Side-chain preferences of a minibinder against a hemerythrin-like domain

The surface this binder covers is a helical face of a hemerythrin-like domain-containing protein from Planctomycetaceae, where leucine, valine and phenylalanine side chains lie among histidines, glutamines and acidic residues. Nothing here is measured: structures and outcomes alike are computed predictions.

Target sequence: MNQKTNSHEHLQFLLDEHEEIFSHMQELKDWWAQLDEKGLPKFGEMGTRVKGFRDLLAKHFDDEEQEGYFKPVFDEAPGFCIMVPDFKKTHAEILFRIDDFITRLKETEPPFQNWNKALKEFEEILADLHEHEDQEVKMVQEAFNQSASKKAEI

Starting minibinder, 93 residues: SARRARRLARRQRRTHEVAVEVSRSPEMVAELRRAFEAFERAFRRGDLDGMDRAAEELKRIYQKYRDDPELALKVLVVYLGARQILYIKPLLR

Folding the sequences together gives this model.
């Protein structure tokens, strides 16, 4: 495969993985909302479903941490490579928070005051995940803007 | 949150302006501009279905130009930003 003619396909892979995560997130939230509406919280099943999401997310983070994953970005603007250590740190922090959440869901008496409290805590983790994913998108767009501005000067 | 969505929308507009300014294809520029403006209008109205349809059009445009890496990349970075905005869907309702 000619890397030059397929450079955007590396970014398409990022988009595909983000879309997969978002789809899984929406399915989990839809299931959660239906269960809450019926008044039948299932903390154990929630823990199992959140673990499924956690494993998908961990695979995505592992992919992003491989050398070459952000090659199209760094080819356009090499200086952005210094963000990778920060991304790795955030990946570990998010996974730790999810693992802690799962552990608490599996306890016989959950530490949450009620089902709604559990939902709010998980939604806070999801909001931080979105902010992190936005930092990756911001990097891609800023690298493109920087590269395009240089080319336009010619 | 609503603040986050507005921040993403402003960055998205800048990326679109760069993409159309440096593009060598008037046809791609016209298609990209129409889809992006539809996305912006839907965003301002809180029309999530309209935003989704406009993002799907951006994806179609990317696929149309897929074999031209320079043009495909320009559309793709705009589409990526549109999807990122849609990922905060509960905050837009």
């Amino acid at each position: 495969m000619n890397q030059k003619t397929n450079s955007h396909e590396h970014l398409q892979f990022l988009l595909d993985e983000h879309e997969e995560i978002f789809s899984h997130m929406q399915e989990l939230k839809d299931w959660w909302a239906q269960l809450d509406e019926k008044g039948l919280p299932k903390f154990g099943e929630m823990g199992t479903r959140v673990k499924g999401f956690r494993d998908l997310l961990a695979k995505h983070f592992d992919d992003e941490e491989q050398e070459g994953y952000f090659k199209p970005v760094f080819d356009e603007a090499p200086g952005f490579c210094i963000m990778v250590p920060d991304f790795k740190k955030t990946h570990a922090e998010i996974l730790f928070r999810i693992d802690d959440f799962i552990t608490r869901l599996k306890e016989t008496e959950p530490p949450f005051q009620n089902w709604n409290k559990a939902l709010k805590e998980f939604e806070e983790i999801l909001a931080d995940l979105h902010e992190h994913e936005d930092q990756e998108v911001k990097m891609v767009q800023e690298a493109f803007n920087q590269s395009a501005s240089k080319k336009a000067e010619i | 949150s609503a603040r986050r969505a507005r921040r993403l929308a402003r960055r998205q507009r800048r990326t679109h302006e760069v993409a159309v300014e440096v593009s060598r294809s008037p046809e791609m520029v016209a298609e990209l501009r129409r889809a992006f403006e539809a996305f912006e209008r839907a965003f301002r109205r809180g029309d999530l279905d309209g935003m989704d349809r406009a993002a799907e059009e951006l994806k179609r445009i990317y696929q149309k130009y897929r074999d031209d890496p320079e043009l495909a990349l320009k559309v793709l970075v705009v589409y990526l930003g549109a999807r990122q905005i849609l990922y905060i869907k509960p905050l837009l309702r």

The binder docks mainly through helices 1 and 4. Every mutation is in the binder, and each mutant is built on and compared with the running best, initially the starting design. Only a mutation that improves the prediction is carried forward.

Q84I changes a helix 4 glutamine that hydrogen-bonds to target H130 and rests against D134 and V137. Versus the running best, predicted binding is weaker. Isoleucine keeps the packing and its backbone hydrogen bond, and even reaches target E133, but the side-chain bonds to H130 are gone, which is the likely cost.

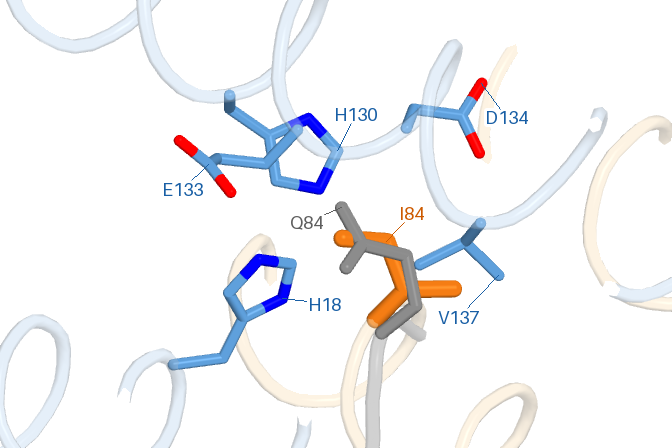
Q84I, with the old side chain gray, the new one orange, and target H130, E133, D134 and V137 blue. Each close-up shows one of several predicted models, with close polar atoms joined by dashes; only those that persist from model to model count as bonds in the text.

L8A shortens a helix 1 leucine lying against target D134. The binding prediction comes back greatly weakened. The mutant cannot be placed reliably on the target, so there are no new contacts to read; perhaps a methyl group leaves too much space unfilled.

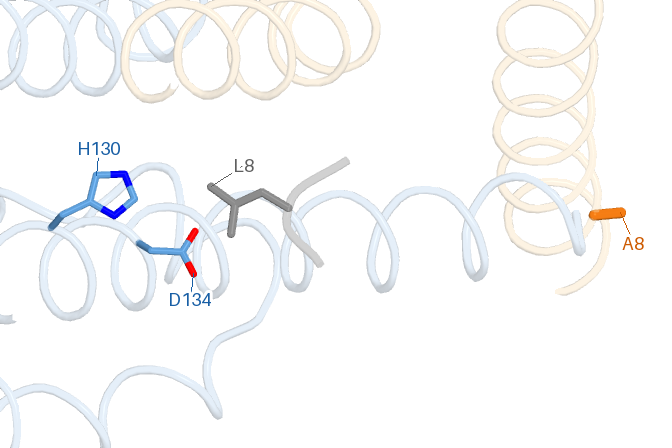
L8A laid onto the earlier pose, near target H130 and D134.

Y62L replaces a helix 3 tyrosine that hydrogen-bonds to target H8 and contacts Q12. Swap it in and the binder is expected to bind about as well as the running best. Leucine only grazes target L15, and some packing around H8 disappears, but binder K59 and Y79 gain polar contacts with target E19, which may compensate.

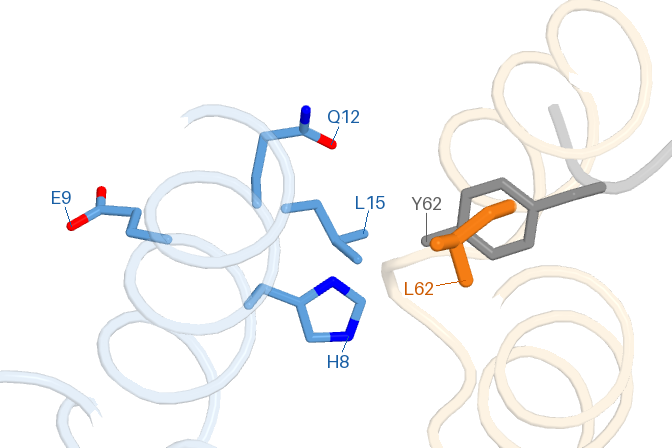
Y62L beside target H8, E9, Q12 and L15.

A19S adds a hydroxyl to a helix 1 alanine sitting against target F144. The modelling suggests that this severely hinders recognition of the target. No dependable binding mode emerges. A hydroxyl pressed against a phenyl ring probably gives up water without finding a good replacement partner.

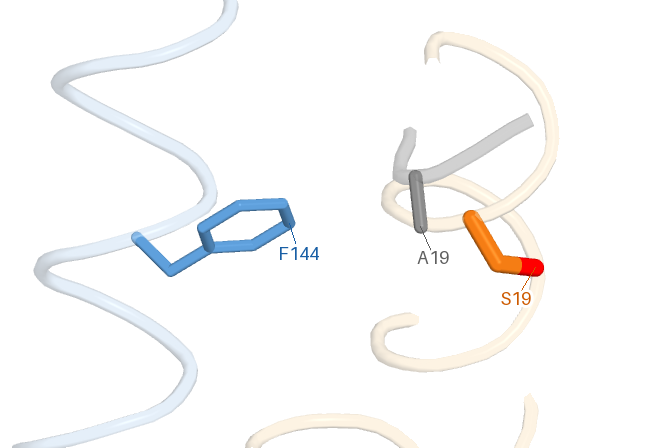
A19S superimposed on the earlier pose, with target F144.

R11S removes a helix 1 arginine that forms a salt bridge with target D134, lies along K138 and hydrogen-bonds to Q141. Against the running best, computed binding is far weaker. Serine just brushes Q141, and binder V18 and A19 come off target F144. It seems too short to replace the arginine, and new contacts by binder T15 and V22 do not make up the difference.

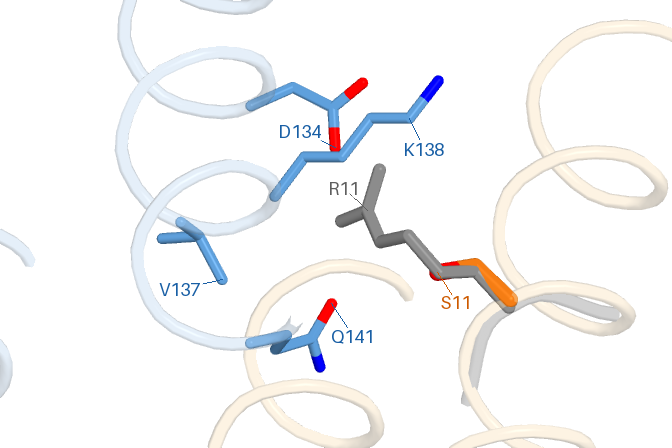
R11S with target D134, V137, K138 and Q141.

V77R changes a helix 4 valine that contacts target F144 and hydrogen-bonds through its backbone to Q141. The call for this mutation is much weaker predicted binding. The docking becomes uncertain, plausibly because a long, charged side chain cannot fit a compact nonpolar site.

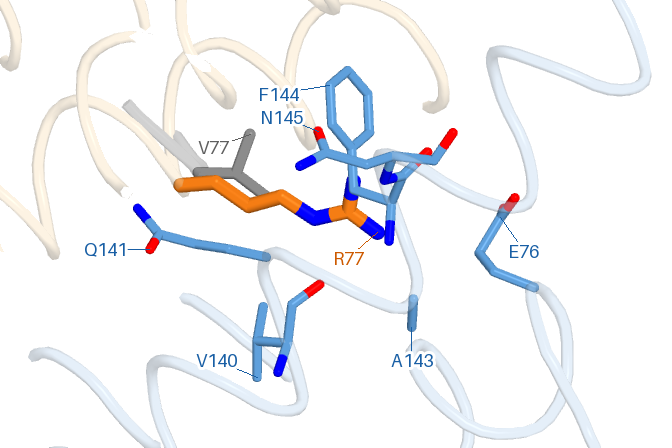
V77R laid onto the earlier pose, near target V140, Q141, F144 and N145.

Q84L returns to the glutamine that bonds to target H130. Put leucine there and the design ends up a weaker binder in the model. It still touches target D134 and V137 but loses H130 altogether. Together with Q84I, this suggests that hydrophobic packing cannot replace the amide's hydrogen bonds.

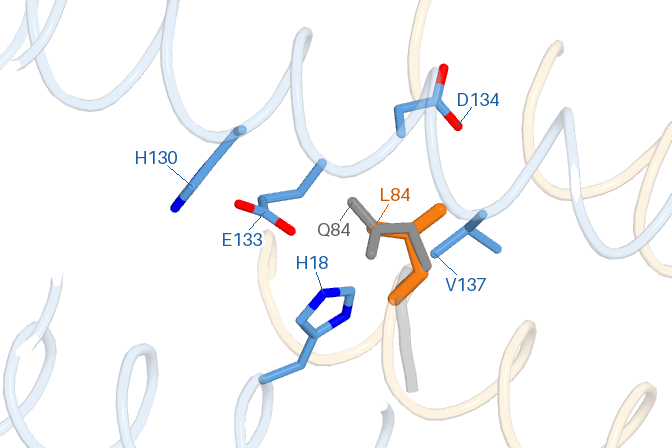
Q84L among target H130, E133, D134 and V137.

L80W enlarges a helix 4 leucine nestled among target L15, V137 and V140. Our model suggests that recognition is essentially unaffected. Tryptophan keeps those partners, adds target L11 and L14, and hydrogen-bonds to H18. There is apparently room for the ring, but the extra contacts bring no clear benefit, so leucine stays.

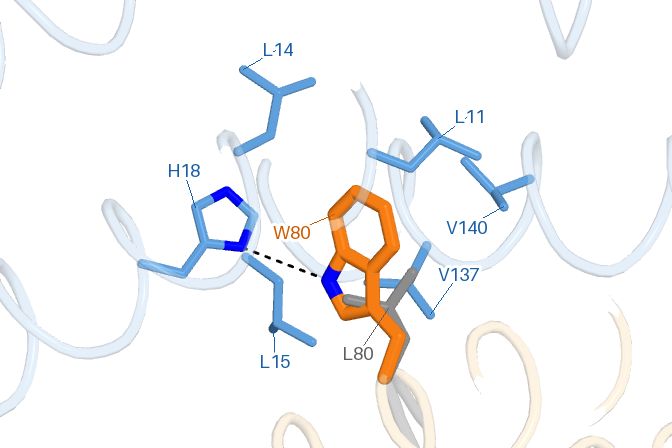
L80W surrounded by target L11, L14, L15, H18, V137 and V140.

P69I replaces a proline early in helix 4 that only skims target K4, T5 and H8. Compared with the running best, it is predicted to bind far more weakly, and no trustworthy complex results. Such faint contacts hardly explain that; the proline may matter for shaping the start of the helix.

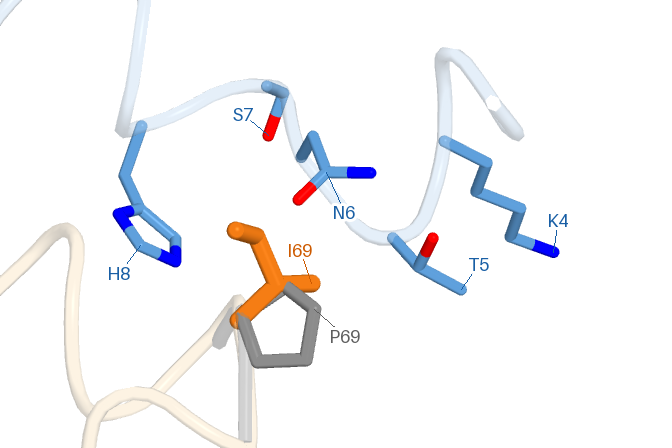
P69I overlaid on the earlier pose, beside target K4, T5, N6 and H8.

L80V shrinks the leucine that meets target L15, V137 and V140. Here the binding prediction is weakened. Valine touches target L11, L15 and V137 but no longer V140, and binder L8 loses its contact with target D134. Since tryptophan is tolerated, insufficient reach is a reasonable explanation.

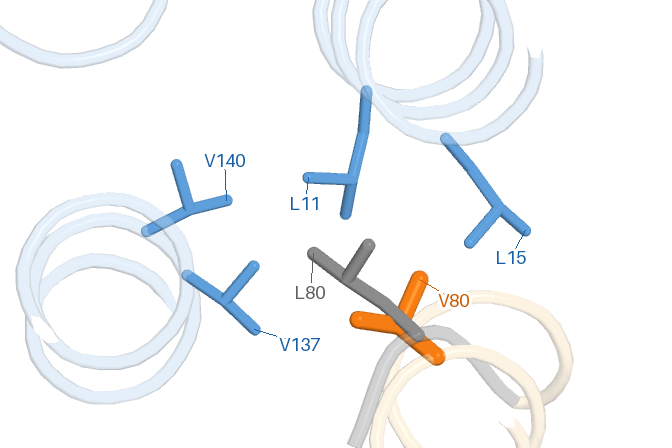
L80V with target L11, L15, V137 and V140.

P90N changes a proline late in helix 4 that lightly touches target Q26 and K29. Swap in asparagine and predicted binding stays about level with the running best. It settles against target F22, while binder R4 and Y87 lose packing on target H130 and H18, respectively. The gains and losses may cancel.

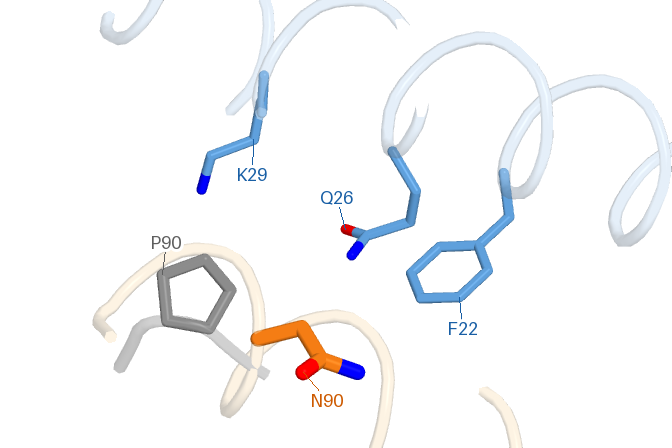
P90N near target F22, Q26 and K29.

K74E reverses the charge of a helix 4 lysine resting on target F144. The model indicates that this badly impairs recognition, and it finds no convincing arrangement. Glutamate offers the ring less hydrocarbon and adds negative charge against an acidic target; either could contribute.

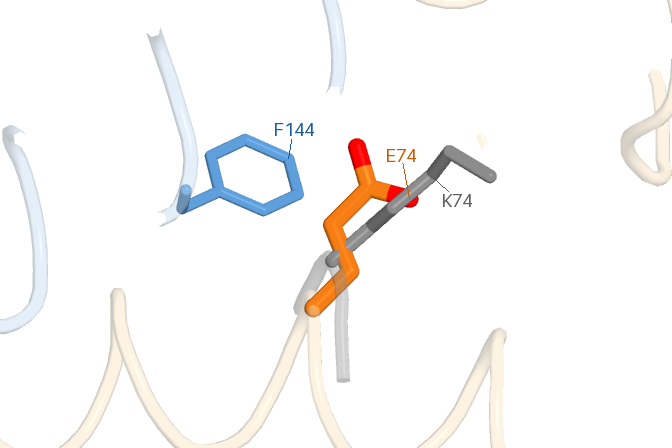
K74E laid onto the earlier pose, next to target F144.

R11E puts an acid in place of the arginine that engages target D134, K138 and Q141. Relative to the running best, modelled binding is far weaker. Glutamate forms a salt bridge with K138 but loses D134 and Q141, and binder V77 and Q84 shed hydrogen bonds too. As with serine, the arginine's combination of reach and positive charge appears to be missed.

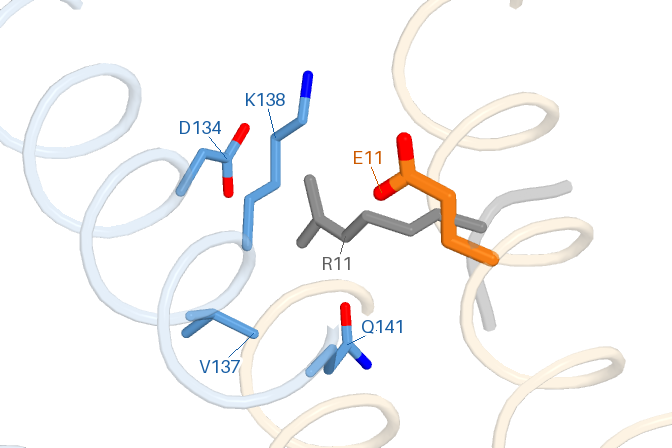
R11E facing target D134, V137, K138 and Q141.

L8M gives an unbranched side chain to the helix 1 position that leans on target D134. The predicted binding call is improved, and this mutant becomes the running best. Methionine covers target H130 as well as D134, and binder Y87 gains a hydrogen bond to target E19. The longer, flexible chain probably follows the surface better.

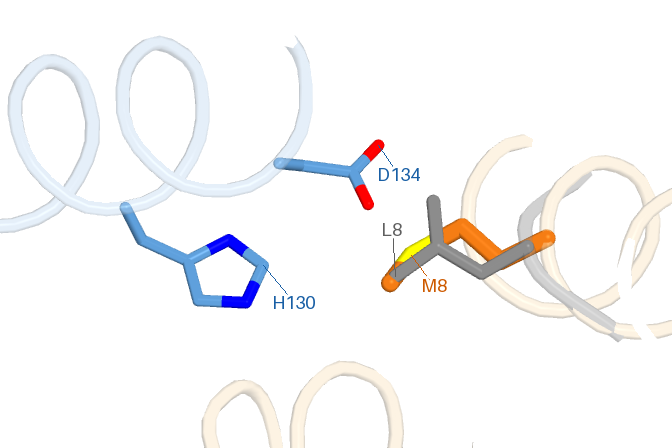
L8M alongside target H130 and D134.

M8Y exchanges that methionine, spanning target H130 and D134, for an aromatic residue. Make the swap and the design is expected to be a much weaker binder. Tyrosine touches the same residues, so its partners alone do not explain the drop. Binder R4 loses packing on H130 and binder Y87 loses its new bond, suggesting that the rigid ring disturbs the wider fit.

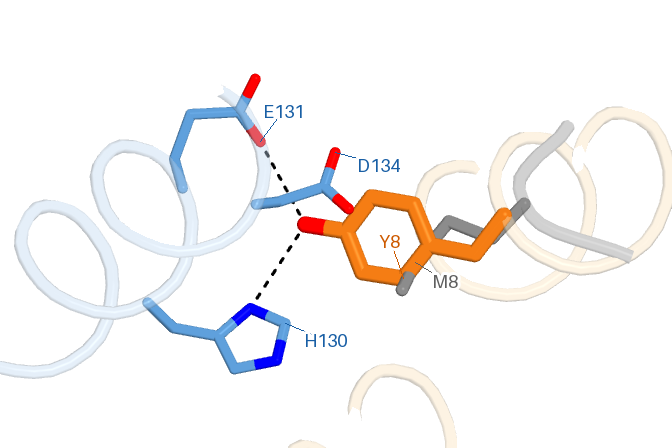
M8Y with target H130, E131 and D134.

P69S revisits the proline early in helix 4, which in the running best contacts target N6. Our model suggests that it strongly hinders recognition. Serine holds no consistent contact, the binder shifts, and binder T15 and V18 lose packing on target Q141 and F144, respectively. With isoleucine also faring poorly, a backbone role for proline looks likely.

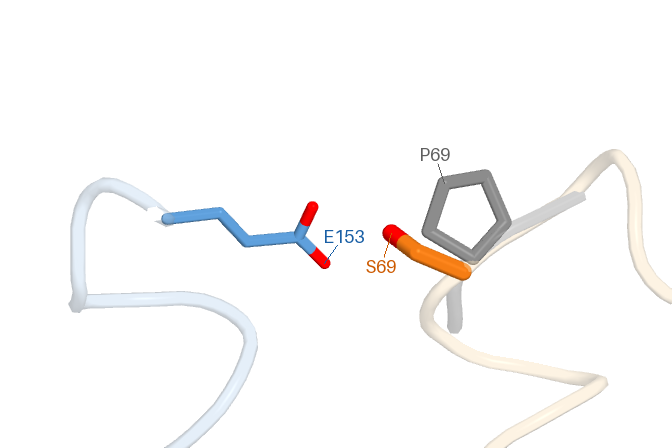
P69S with the old binder laid onto the new pose, showing target E153.

Q12T shortens a helix 1 glutamine that hydrogen-bonds to target Q141. Versus the running best, predicted binding is stronger, so it is carried forward with L8M. Threonine also bonds to Q141, while binder P69 loses its contact with target N6. The contacts offer no clear explanation, though a less flexible side chain may make the bond at a lower entropic cost.

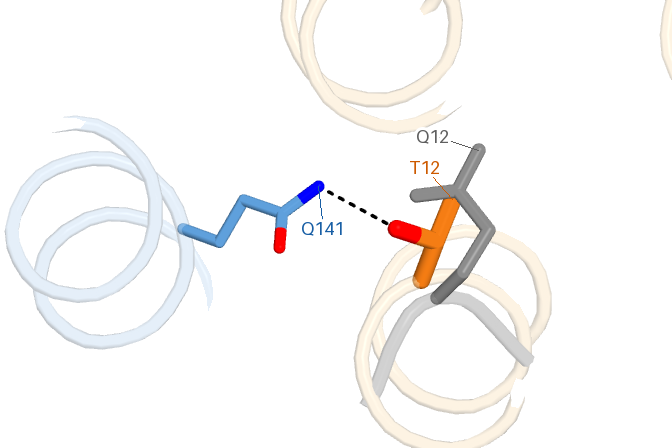
Q12T opposite target Q141.

P90K replaces the proline late in helix 4, which now sits against target M25 and Q26 with a backbone hydrogen bond to K29. The prediction for this mutation is weakened binding. Lysine moves onto target F22, and binder R4, M8 and Q84 each lose a contact with target H130, despite new salt bridges elsewhere. Asparagine also moves to F22 with little effect, so the broader loosening around H130 may be the cost, although the backgrounds differ.

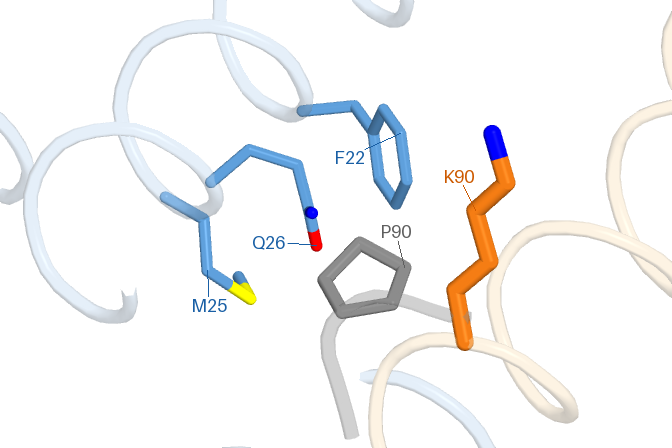
P90K beside target F22, M25 and Q26.

The best design overall carries L8M and Q12T. It is predicted to bind far better than the start, with a confidently modelled interface.

Final sequence: SARRARRMARRTRRTHEVAVEVSRSPEMVAELRRAFEAFERAFRRGDLDGMDRAAEELKRIYQKYRDDPELALKVLVVYLGARQILYIKPLLR

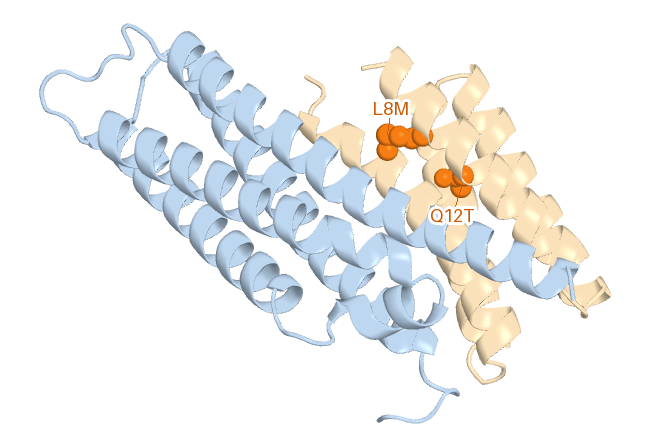
The final complex, with the target pale blue, the binder pale orange, and the L8M and Q12T side chains as orange spheres.

For this target, the predictions favor well-matched polar contacts around H130, D134 and Q141. On the binder, that means arginine at 11, glutamine at 84 and threonine at 12, supported by a flexible methionine at 8 in preference to leucine, alanine or tyrosine. Over target L15, V137 and V140, they favor a hydrophobic residue at binder position 80, with leucine sufficient, tryptophan tolerated and valine apparently too small.

Around target F144, the predictions favor nonpolar contact from binder A19, V77 and the hydrocarbon stem of K74. Binder position 62 accepts leucine and 90 accepts asparagine, while 69 is best left as proline. The changes to avoid, going by these models, include a hydroxyl at 19, arginine at 77, lysine at 90 and charge reversal at 11 or 74.